Designing a minibinder against a histidine phosphatase family protein

The chemical problem at this site was how to cover a patch rich in arginine and histidine that also has acidic and nonpolar side chains mixed in. Burying charged groups costs water, so a binder has to offer them partners while still fitting the surface around them. The target was a histidine phosphatase family protein from Pseudomonadota, possibly just one domain of it. Every structure and binding effect described here was computed, not measured.

Target sequence: MHQLLLLRHAKAARDAPGQSDRDRPLAPRGRADAAALRQAMRALGLTPDLVLVSPALRTRQTLAALEPWEDTPLVDSLDPLYLADPPTLAAMLADVAETVRSVLVIGHNPGLHALARRLAETTPGEAARRLAEGFPTSALAEFAIPGPWRRPGSARLIRFLTPGDRAGAGE

Starting binder: MDRRLRDFSPEELRRYAEAYIRLIRDIERRHGPLPERAYKRLVRDAIDDIESPEQERALLKYFNRDMAERRAR

This is the structural model for those sequences.
């Protein structure tokens, strides 16, 4: 049984001067959301063995806001993860060593949302329905993966966390 | 000075919009039409990554056309 954590980066700045899309930093709201996510992950014991992170500044800053974990994960910054589509994401995951039990992917929509929806489609319930209807910045989806990374089988959505849940502001 | 900072190219914006619309249509193909509130939430999710008011407005034109096509069906 493997654990897959899919995380959309936190809210990026719209007004940052002078840089490409890859270089947009987190907005103040994004930093606050990432800090709240860190607390939720600690409370739930979500501790990855491996982080696959897009090279964009916003995804790397999201990772930095979650660090440190008690047991330091391996971190791979992978160029193909930048705005990756679902086949690219699936190929990255298929290459993970089978000794790795827990993977955190920090990436971008719509590819990340599309993959998450596909993985959740066999899971009944409200969390899967909420996931299909939106995957906002700082959203985290936790999946149980029954098979090996190379052939994962039918995933099960265990949790879907969004900033509204963590802030207690539901509305 | 490179004005590409914080901006998608027109081609990148088009690909981004098309990928989002494809995601929405995949959801609806499997689960039936999304309620308008859920559709708008997905549009808001898409806008969160867009840097400029001009690009936001351009992106919204793609979604507005898709919504009109949905209502005409």
């Amino acid at each position: 049984m493997h654990q897959l954590l899919l995380l959309r980066h936190a809210k990026a700045a719209r007004d940052a001067p002078g840089q490409s899309d890859r270089d947009r930093p987190l907005a103040p709201r994004g930093r606050a959301d990432a800090a709240a996510l860190r607390q939720a992950m600690r409370a739930l014991g979500l501790t990855p063995d491996l982080v696959l992170v897009s090279p964009a500044l916003r995804t790397r800053q999201t990772l930095a806001a979650l660090e440190p974990w008690e047991d330091t994960p391996l971190v791979d910054s992978l160029d193909p993860l930048y705005l990756a589509d679902p086949p690219t994401l699936a190929a990255m995951l298929a290459d993970v060593a089978e000794t790795v039990r827990s993977v955190l992917v920090i990436g971008h929509n719509p590819g990340l949302h599309a993959l998450a929806r596909r993985l959740a489609e066999t899971t009944p319930g409200e969390a899967a329905r909420r996931l299909a209807e939106g995957f906002p910045t700082s959203a985290l989806a936790e999946f149980a993966i029954p098979g090996p990374w190379r052939r994962p089988g039918s995933a099960r959505l265990i949790r879907f966390l969004t900033p509204g849940d963590r802030a207690g502001a539901g509305e | 000075m490179d004005r590409r900072l914080r901006d998608f190219s027109p081609e990148e914006l088009r690909r981004y919009a098309e990928a989002y619309i494809r995601l929405i249509r995949d959801i609806e193909r499997r689960h039936g039409p999304l309620p308008e509130r859920a559709y708008k939430r997905l549009v808001r999710d898409a806008i969160d990554d867009i840097e400029s008011p001009e690009q936001e407005r351009a992106l919204l034109k793609y979604f507005n056309r898709d919504m009109a096509e949905r209502r005409a069906r």

The starting minibinder had 73 residues. Its helix 1 lay along target P110, H113, A114 and R117, while helix 2 presented aspartates to target R8, H9 and K11. Each mutant was built on the baseline, meaning the best design so far, and compared with it. Edits always refer to the binder.

1. D49E, in helix 2, increased predicted affinity. The aspartate had formed a salt bridge with target R8 and hydrogen bonds with H9 and, through its backbone, R24. Glutamate kept these, added a salt bridge to target R58, hydrogen bonded to H108 and the N109 backbone, and packed against L83. One extra methylene probably let the carboxylate reach further into this basic pocket, outweighing losses such as the salt bridge from binder R41 to target E133. This became the baseline.

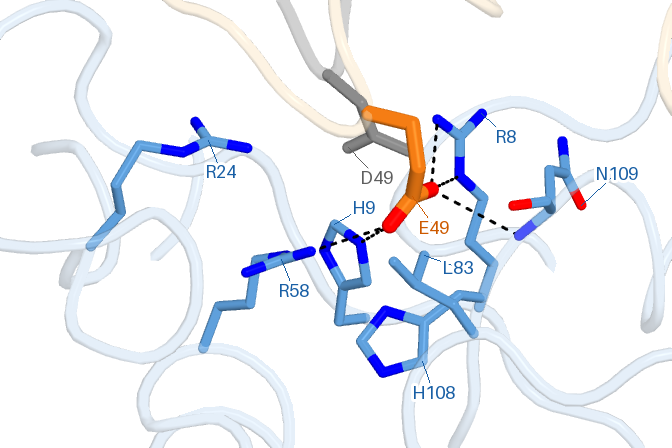
D49E with target R8, H9, R58 and H108, showing the old side chain in gray, the new one in orange and target residues in blue. Each close-up shows one of several predicted models, with close polar atoms joined by dashes; some don't hold up in repeat predictions, and the text doesn't count them.

2. Y20H and L23Q, both in helix 1, sharply reduced predicted binding. Binder Y20 had hydrogen bonded to target N109 and rested on P110, while binder L23 lay against target H113 and A114. The mutant could not be placed reliably. A smaller ring and a polar amide plausibly covered this surface poorly, but their effects could not be separated.

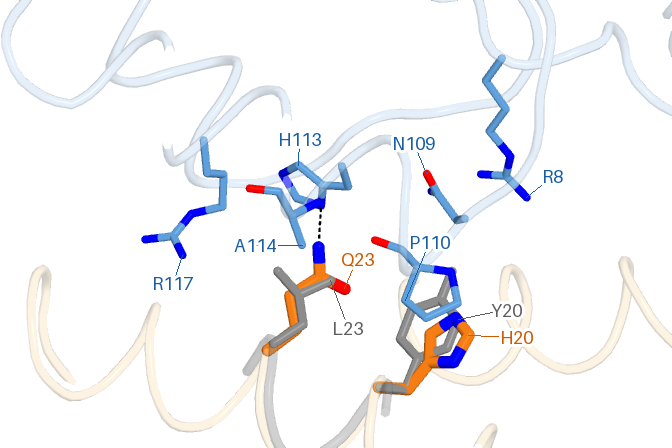
Y20H and L23Q beside target N109, P110, H113 and A114.

3. With F8Y, E49S and Q55M, predicted affinity fell steeply, and no dependable complex emerged. Binder F8, in a loop, had touched target D21 and L83, and binder Q55 in helix 3 had no steady partner. My main suspect is E49S, since a short, neutral serine cannot form salt bridges with target R8 and R58, though it was not tried alone.

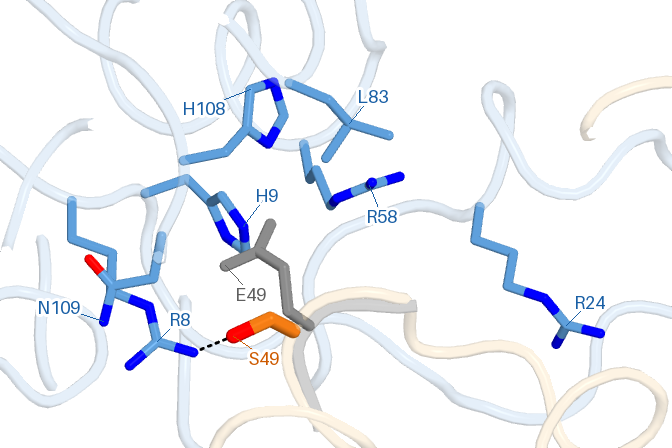
E49S among target R8, H9, R24, R58 and H108.

4. Y16K, Y20F and E49R together greatly reduced predicted binding. The binding mode became uncertain, so only the chemistry offers clues. Lysine replaced a ring that had rested on target P110, phenylalanine lacked a hydroxyl to offer target N109, and arginine brought positive charge to a position facing target arginines. Any of these could have hurt.

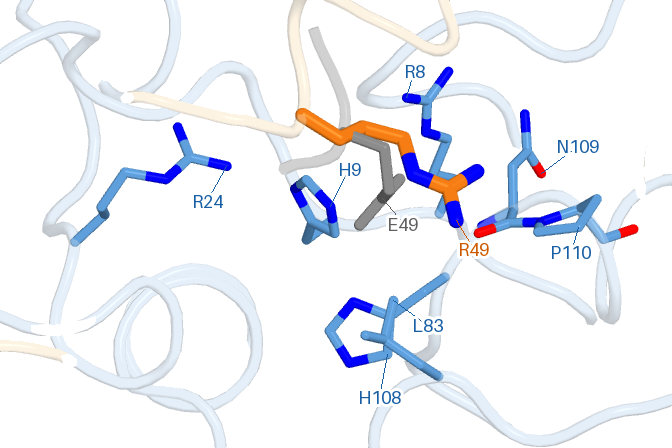
E49R laid onto the earlier design's pose, near target R8, H9, R24 and H108.

5. D45E, in helix 2, decreased predicted affinity. Glutamate kept a backbone hydrogen bond to target R8 and picked up packing on P136, but lost the aspartate's salt bridge to R8 and hydrogen bond to N109. Binder E49 also lost its bond to the target N109 backbone. The extension that suited position 49 apparently overshot here.

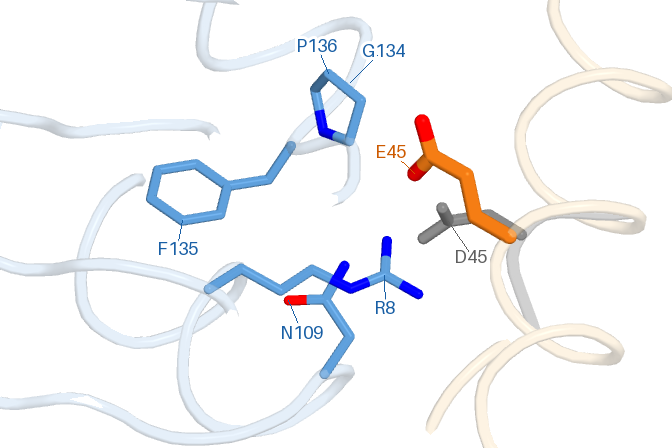
D45E near target R8, N109, F135 and P136.

6. L42S, also in helix 2, caused a large drop in predicted affinity. The leucine had only grazed target H113, E133 and G134, yet the mutant had no trustworthy pose. Such light contacts do not explain the loss. Leucine may have helped hold the binder's helices together.

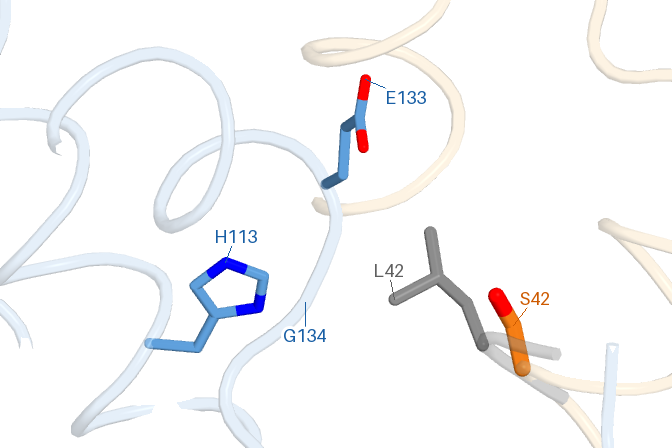
L42S beside target H113, E133 and G134.

7. L42A likewise left predicted binding much reduced, with no reliable placement. Alanine is nonpolar and favors helices, so serine's polarity was unlikely to be the whole problem. Both results suggest that this position needed leucine's bulk.

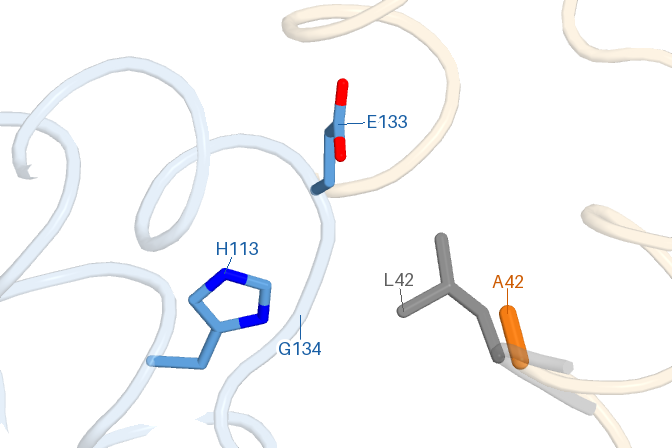
L42A beside target H113, E133 and G134.

8. Predicted binding improved with H31Y, in helix 1. Histidine had just brushed target R117 and A132, whereas tyrosine packed against R129 and A132. The larger ring probably made better use of the alanine and the arginine's aliphatic stem. Although binder D26 lost a salt bridge to target R117, binder R30 was no longer close to that like charge. The edit was kept.

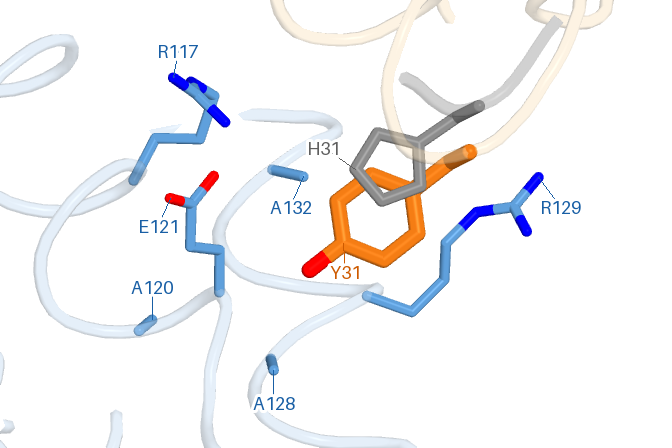
H31Y near target R117, R129 and A132.

9. P53E, in helix 3, left predicted binding essentially unchanged. Proline and glutamate each made only glancing contact with target R14, so the added negative charge found no steady salt bridge. The baseline kept its proline.

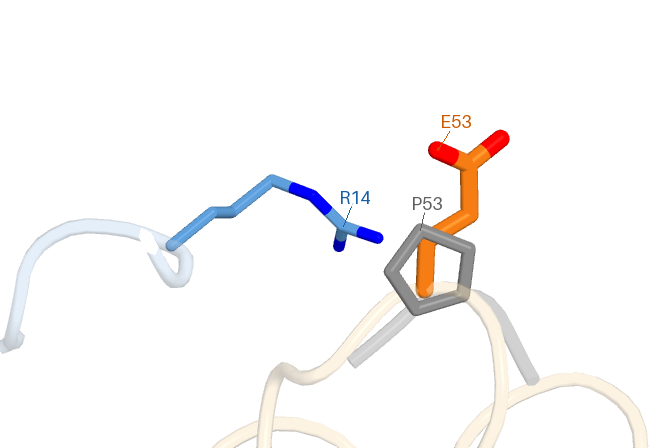
P53E next to target R14.

10. L23Y lowered predicted affinity drastically. Leucine had fitted against target H113 and A114, and with tyrosine the complex could no longer be modelled with confidence. The rigid ring was probably too large for the space. Taken with mutant 2, this suggests a preference for a medium-sized nonpolar residue.

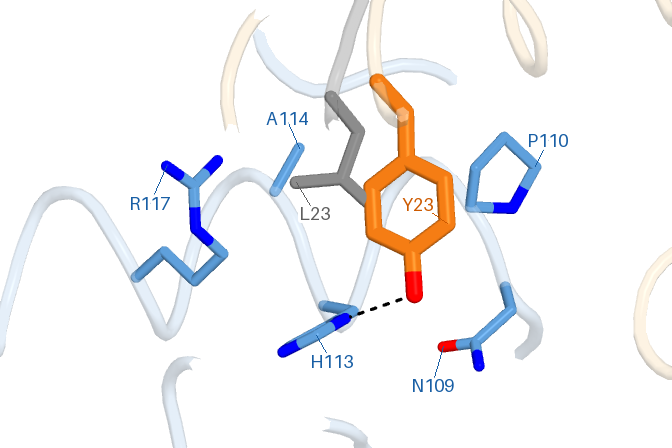
L23Y facing target H113, A114 and R117.

11. R30H in helix 1 and I50M in the loop after helix 2 raised predicted affinity. Arginine had hydrogen bonded to the target E121 backbone, and histidine packed against E121 instead. Methionine stayed peripheral, skimming target R14 and R24 where isoleucine had skimmed D21 and R24. Binder D26 regained its salt bridge to target R117, although binder E49 lost some packing and binder E51 came near the like-charged target D21. Removing a positive charge near target R117 may have helped, but neither edit was isolated. Both were carried forward.

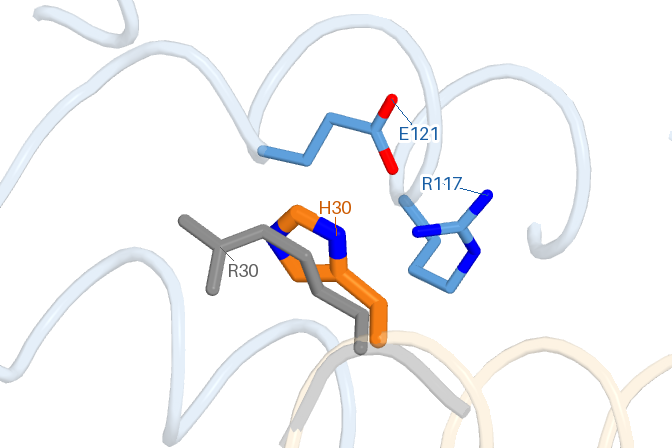
R30H beside target R117 and E121.

12. Y16F, in helix 1, reduced predicted binding. Both rings packed on target P110, so the contacts do not account for the difference. The hydroxyl may have mattered for solvation or for the binder's own structure.

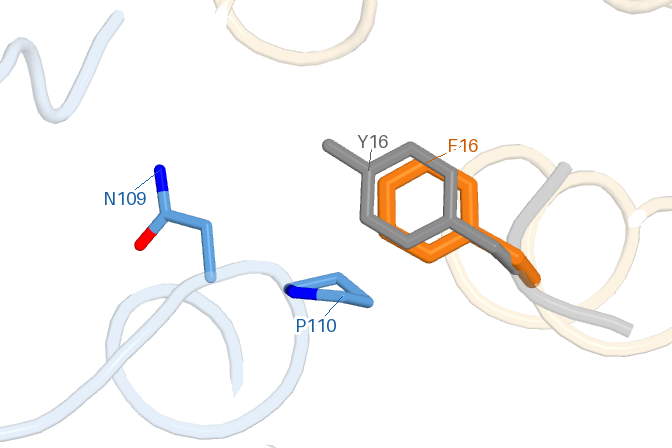
Y16F near target N109 and P110.

13. Predicted affinity decreased with R37W, E51L and P53E. In helix 2, arginine had no steady partner and tryptophan hardly reached target E133. Leucine at loop position 51 removed the charge near target D21 and still packed on R24, but lost the packing on D21 and a backbone-to-backbone hydrogen bond with D15. Glutamate at 53 gave up proline's faint contact with target D15. Loosening this edge may have cost more than the charge relief returned.

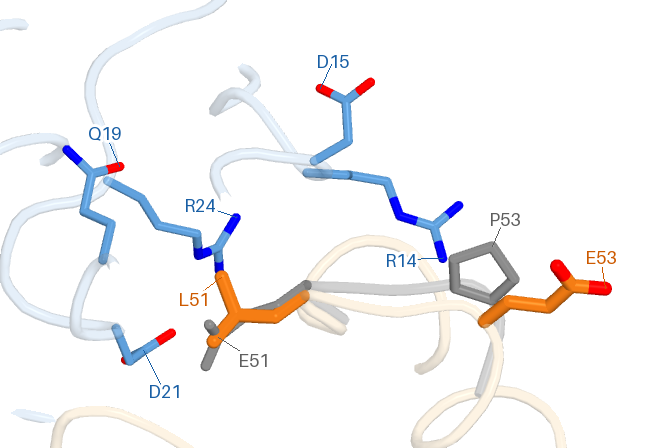
E51L and P53E near target R14, D15, D21 and R24.

14. R14A and E51L also reduced predicted binding. Binder position 14, in helix 1, had no steady target contact as either residue. Leucine at 51 again packed only on target R24, without the backbone bond to D15. That repeated loss is a plausible cause, though an indirect effect of R14A remains possible.

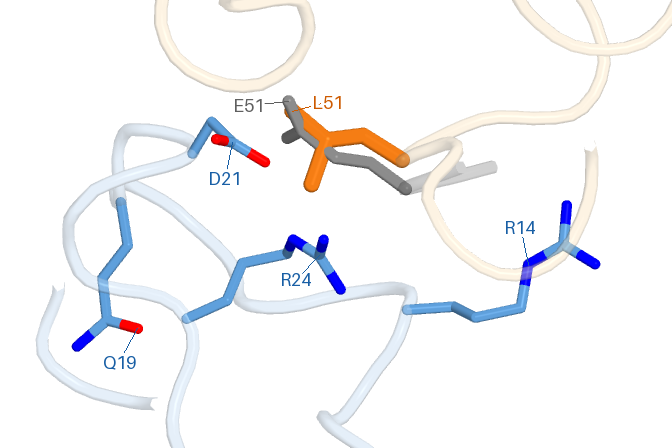
E51L with target R14, Q19, D21 and R24.

15. Y20R with E51N produced a large decrease in predicted affinity, and the pose became unreliable. Arginine replaced the ring that had packed on target N109 and P110, adding positive charge near a basic pocket. Asparagine shortened and neutralized a side chain that had touched target D21 and R24. I suspect Y20R more, since other mutants altered at 51 still docked.

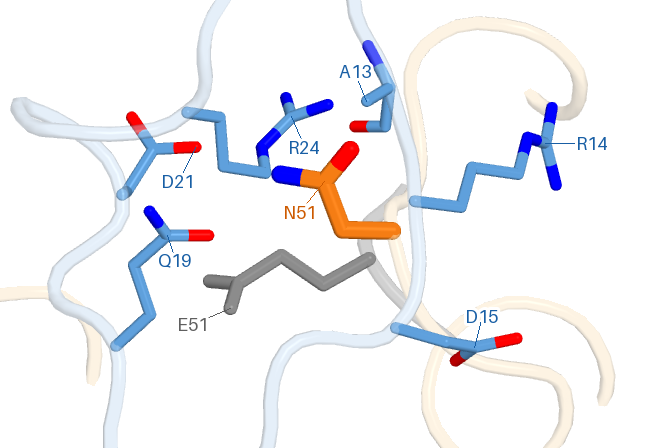
E51N laid onto the earlier design's pose, near target D15, D21 and R24.

16. Predicted binding was severely reduced by Y20L and I47Y, with no convincing complex. Leucine offered neither tyrosine's flat ring nor its hydroxyl to target N109 and P110. At 47 in helix 2, a bulky ring replaced an isoleucine that had scarcely met target R14. Every mutant lacking binder Y20 had fared very badly, though each carried other edits too.

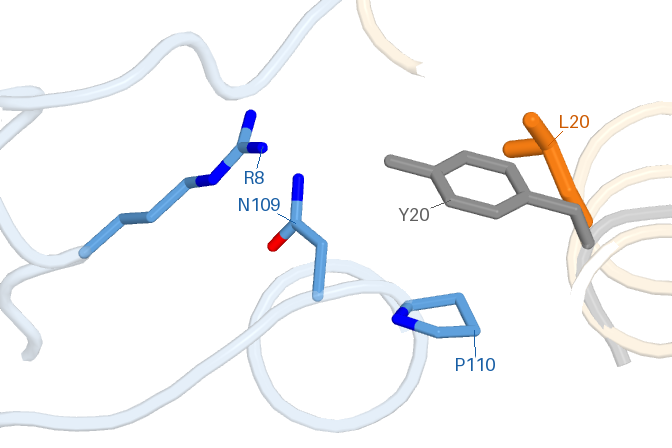
Y20L near target R8, N109 and P110.

17. F8W, E51L and P53E together increased predicted affinity. Tryptophan packed on target D21 and L83, which phenylalanine had only brushed in the baseline. This time binder L51 kept the backbone bond to target D15 and the packing on R24 while shedding the charge near D21. Binder E53 added its own backbone hydrogen bond to target D15. Since the latter two edits had also appeared in mutant 13, the larger ring may have helped seat this edge, but F8W was never tested alone. All three were kept.

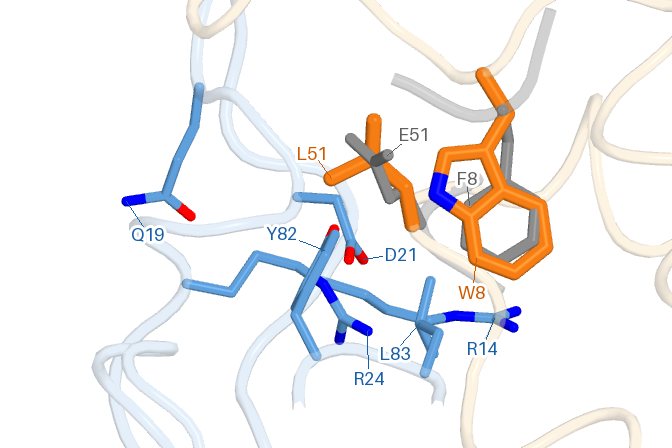
F8W and E51L with target D21, R24, Y82 and L83.

That last mutant was the best overall. It carried F8W, R30H, H31Y, D49E, I50M, E51L and P53E, and its predicted binding was greatly improved over the start, with a confidently modelled interface.

Final binder: MDRRLRDWSPEELRRYAEAYIRLIRDIERHYGPLPERAYKRLVRDAIDEMLSEEQERALLKYFNRDMAERRAR

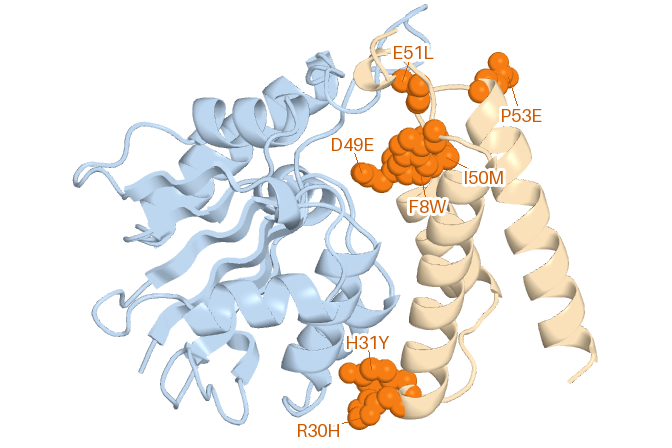
The final complex, with the target in pale blue, the binder in pale orange and side chains that differ from the start as orange spheres.

For this target, the predictions favor acids of the right length at the center: glutamate at binder 49 to reach target R8 and R58, and aspartate at 45. Around them in the final model, binder D48, D26 and E56 paired with target K11, R117 and R14, respectively. Along helix 1, the predictions favor tyrosines at 16 and 20 over target P110, leucine at 23 against target H113 and A114, and tyrosine at 31 on target R129 and A132. Tryptophan at 8 and backbone bonds from 51 and 53 to target D15 looked useful in combination.

The predictions argue against shrinking binder L42, putting a large ring at 23, lengthening D45 or removing the hydroxyl of Y16. Replacing binder Y20 or losing the acid at 49 also looked costly, although that evidence came only from combined edits.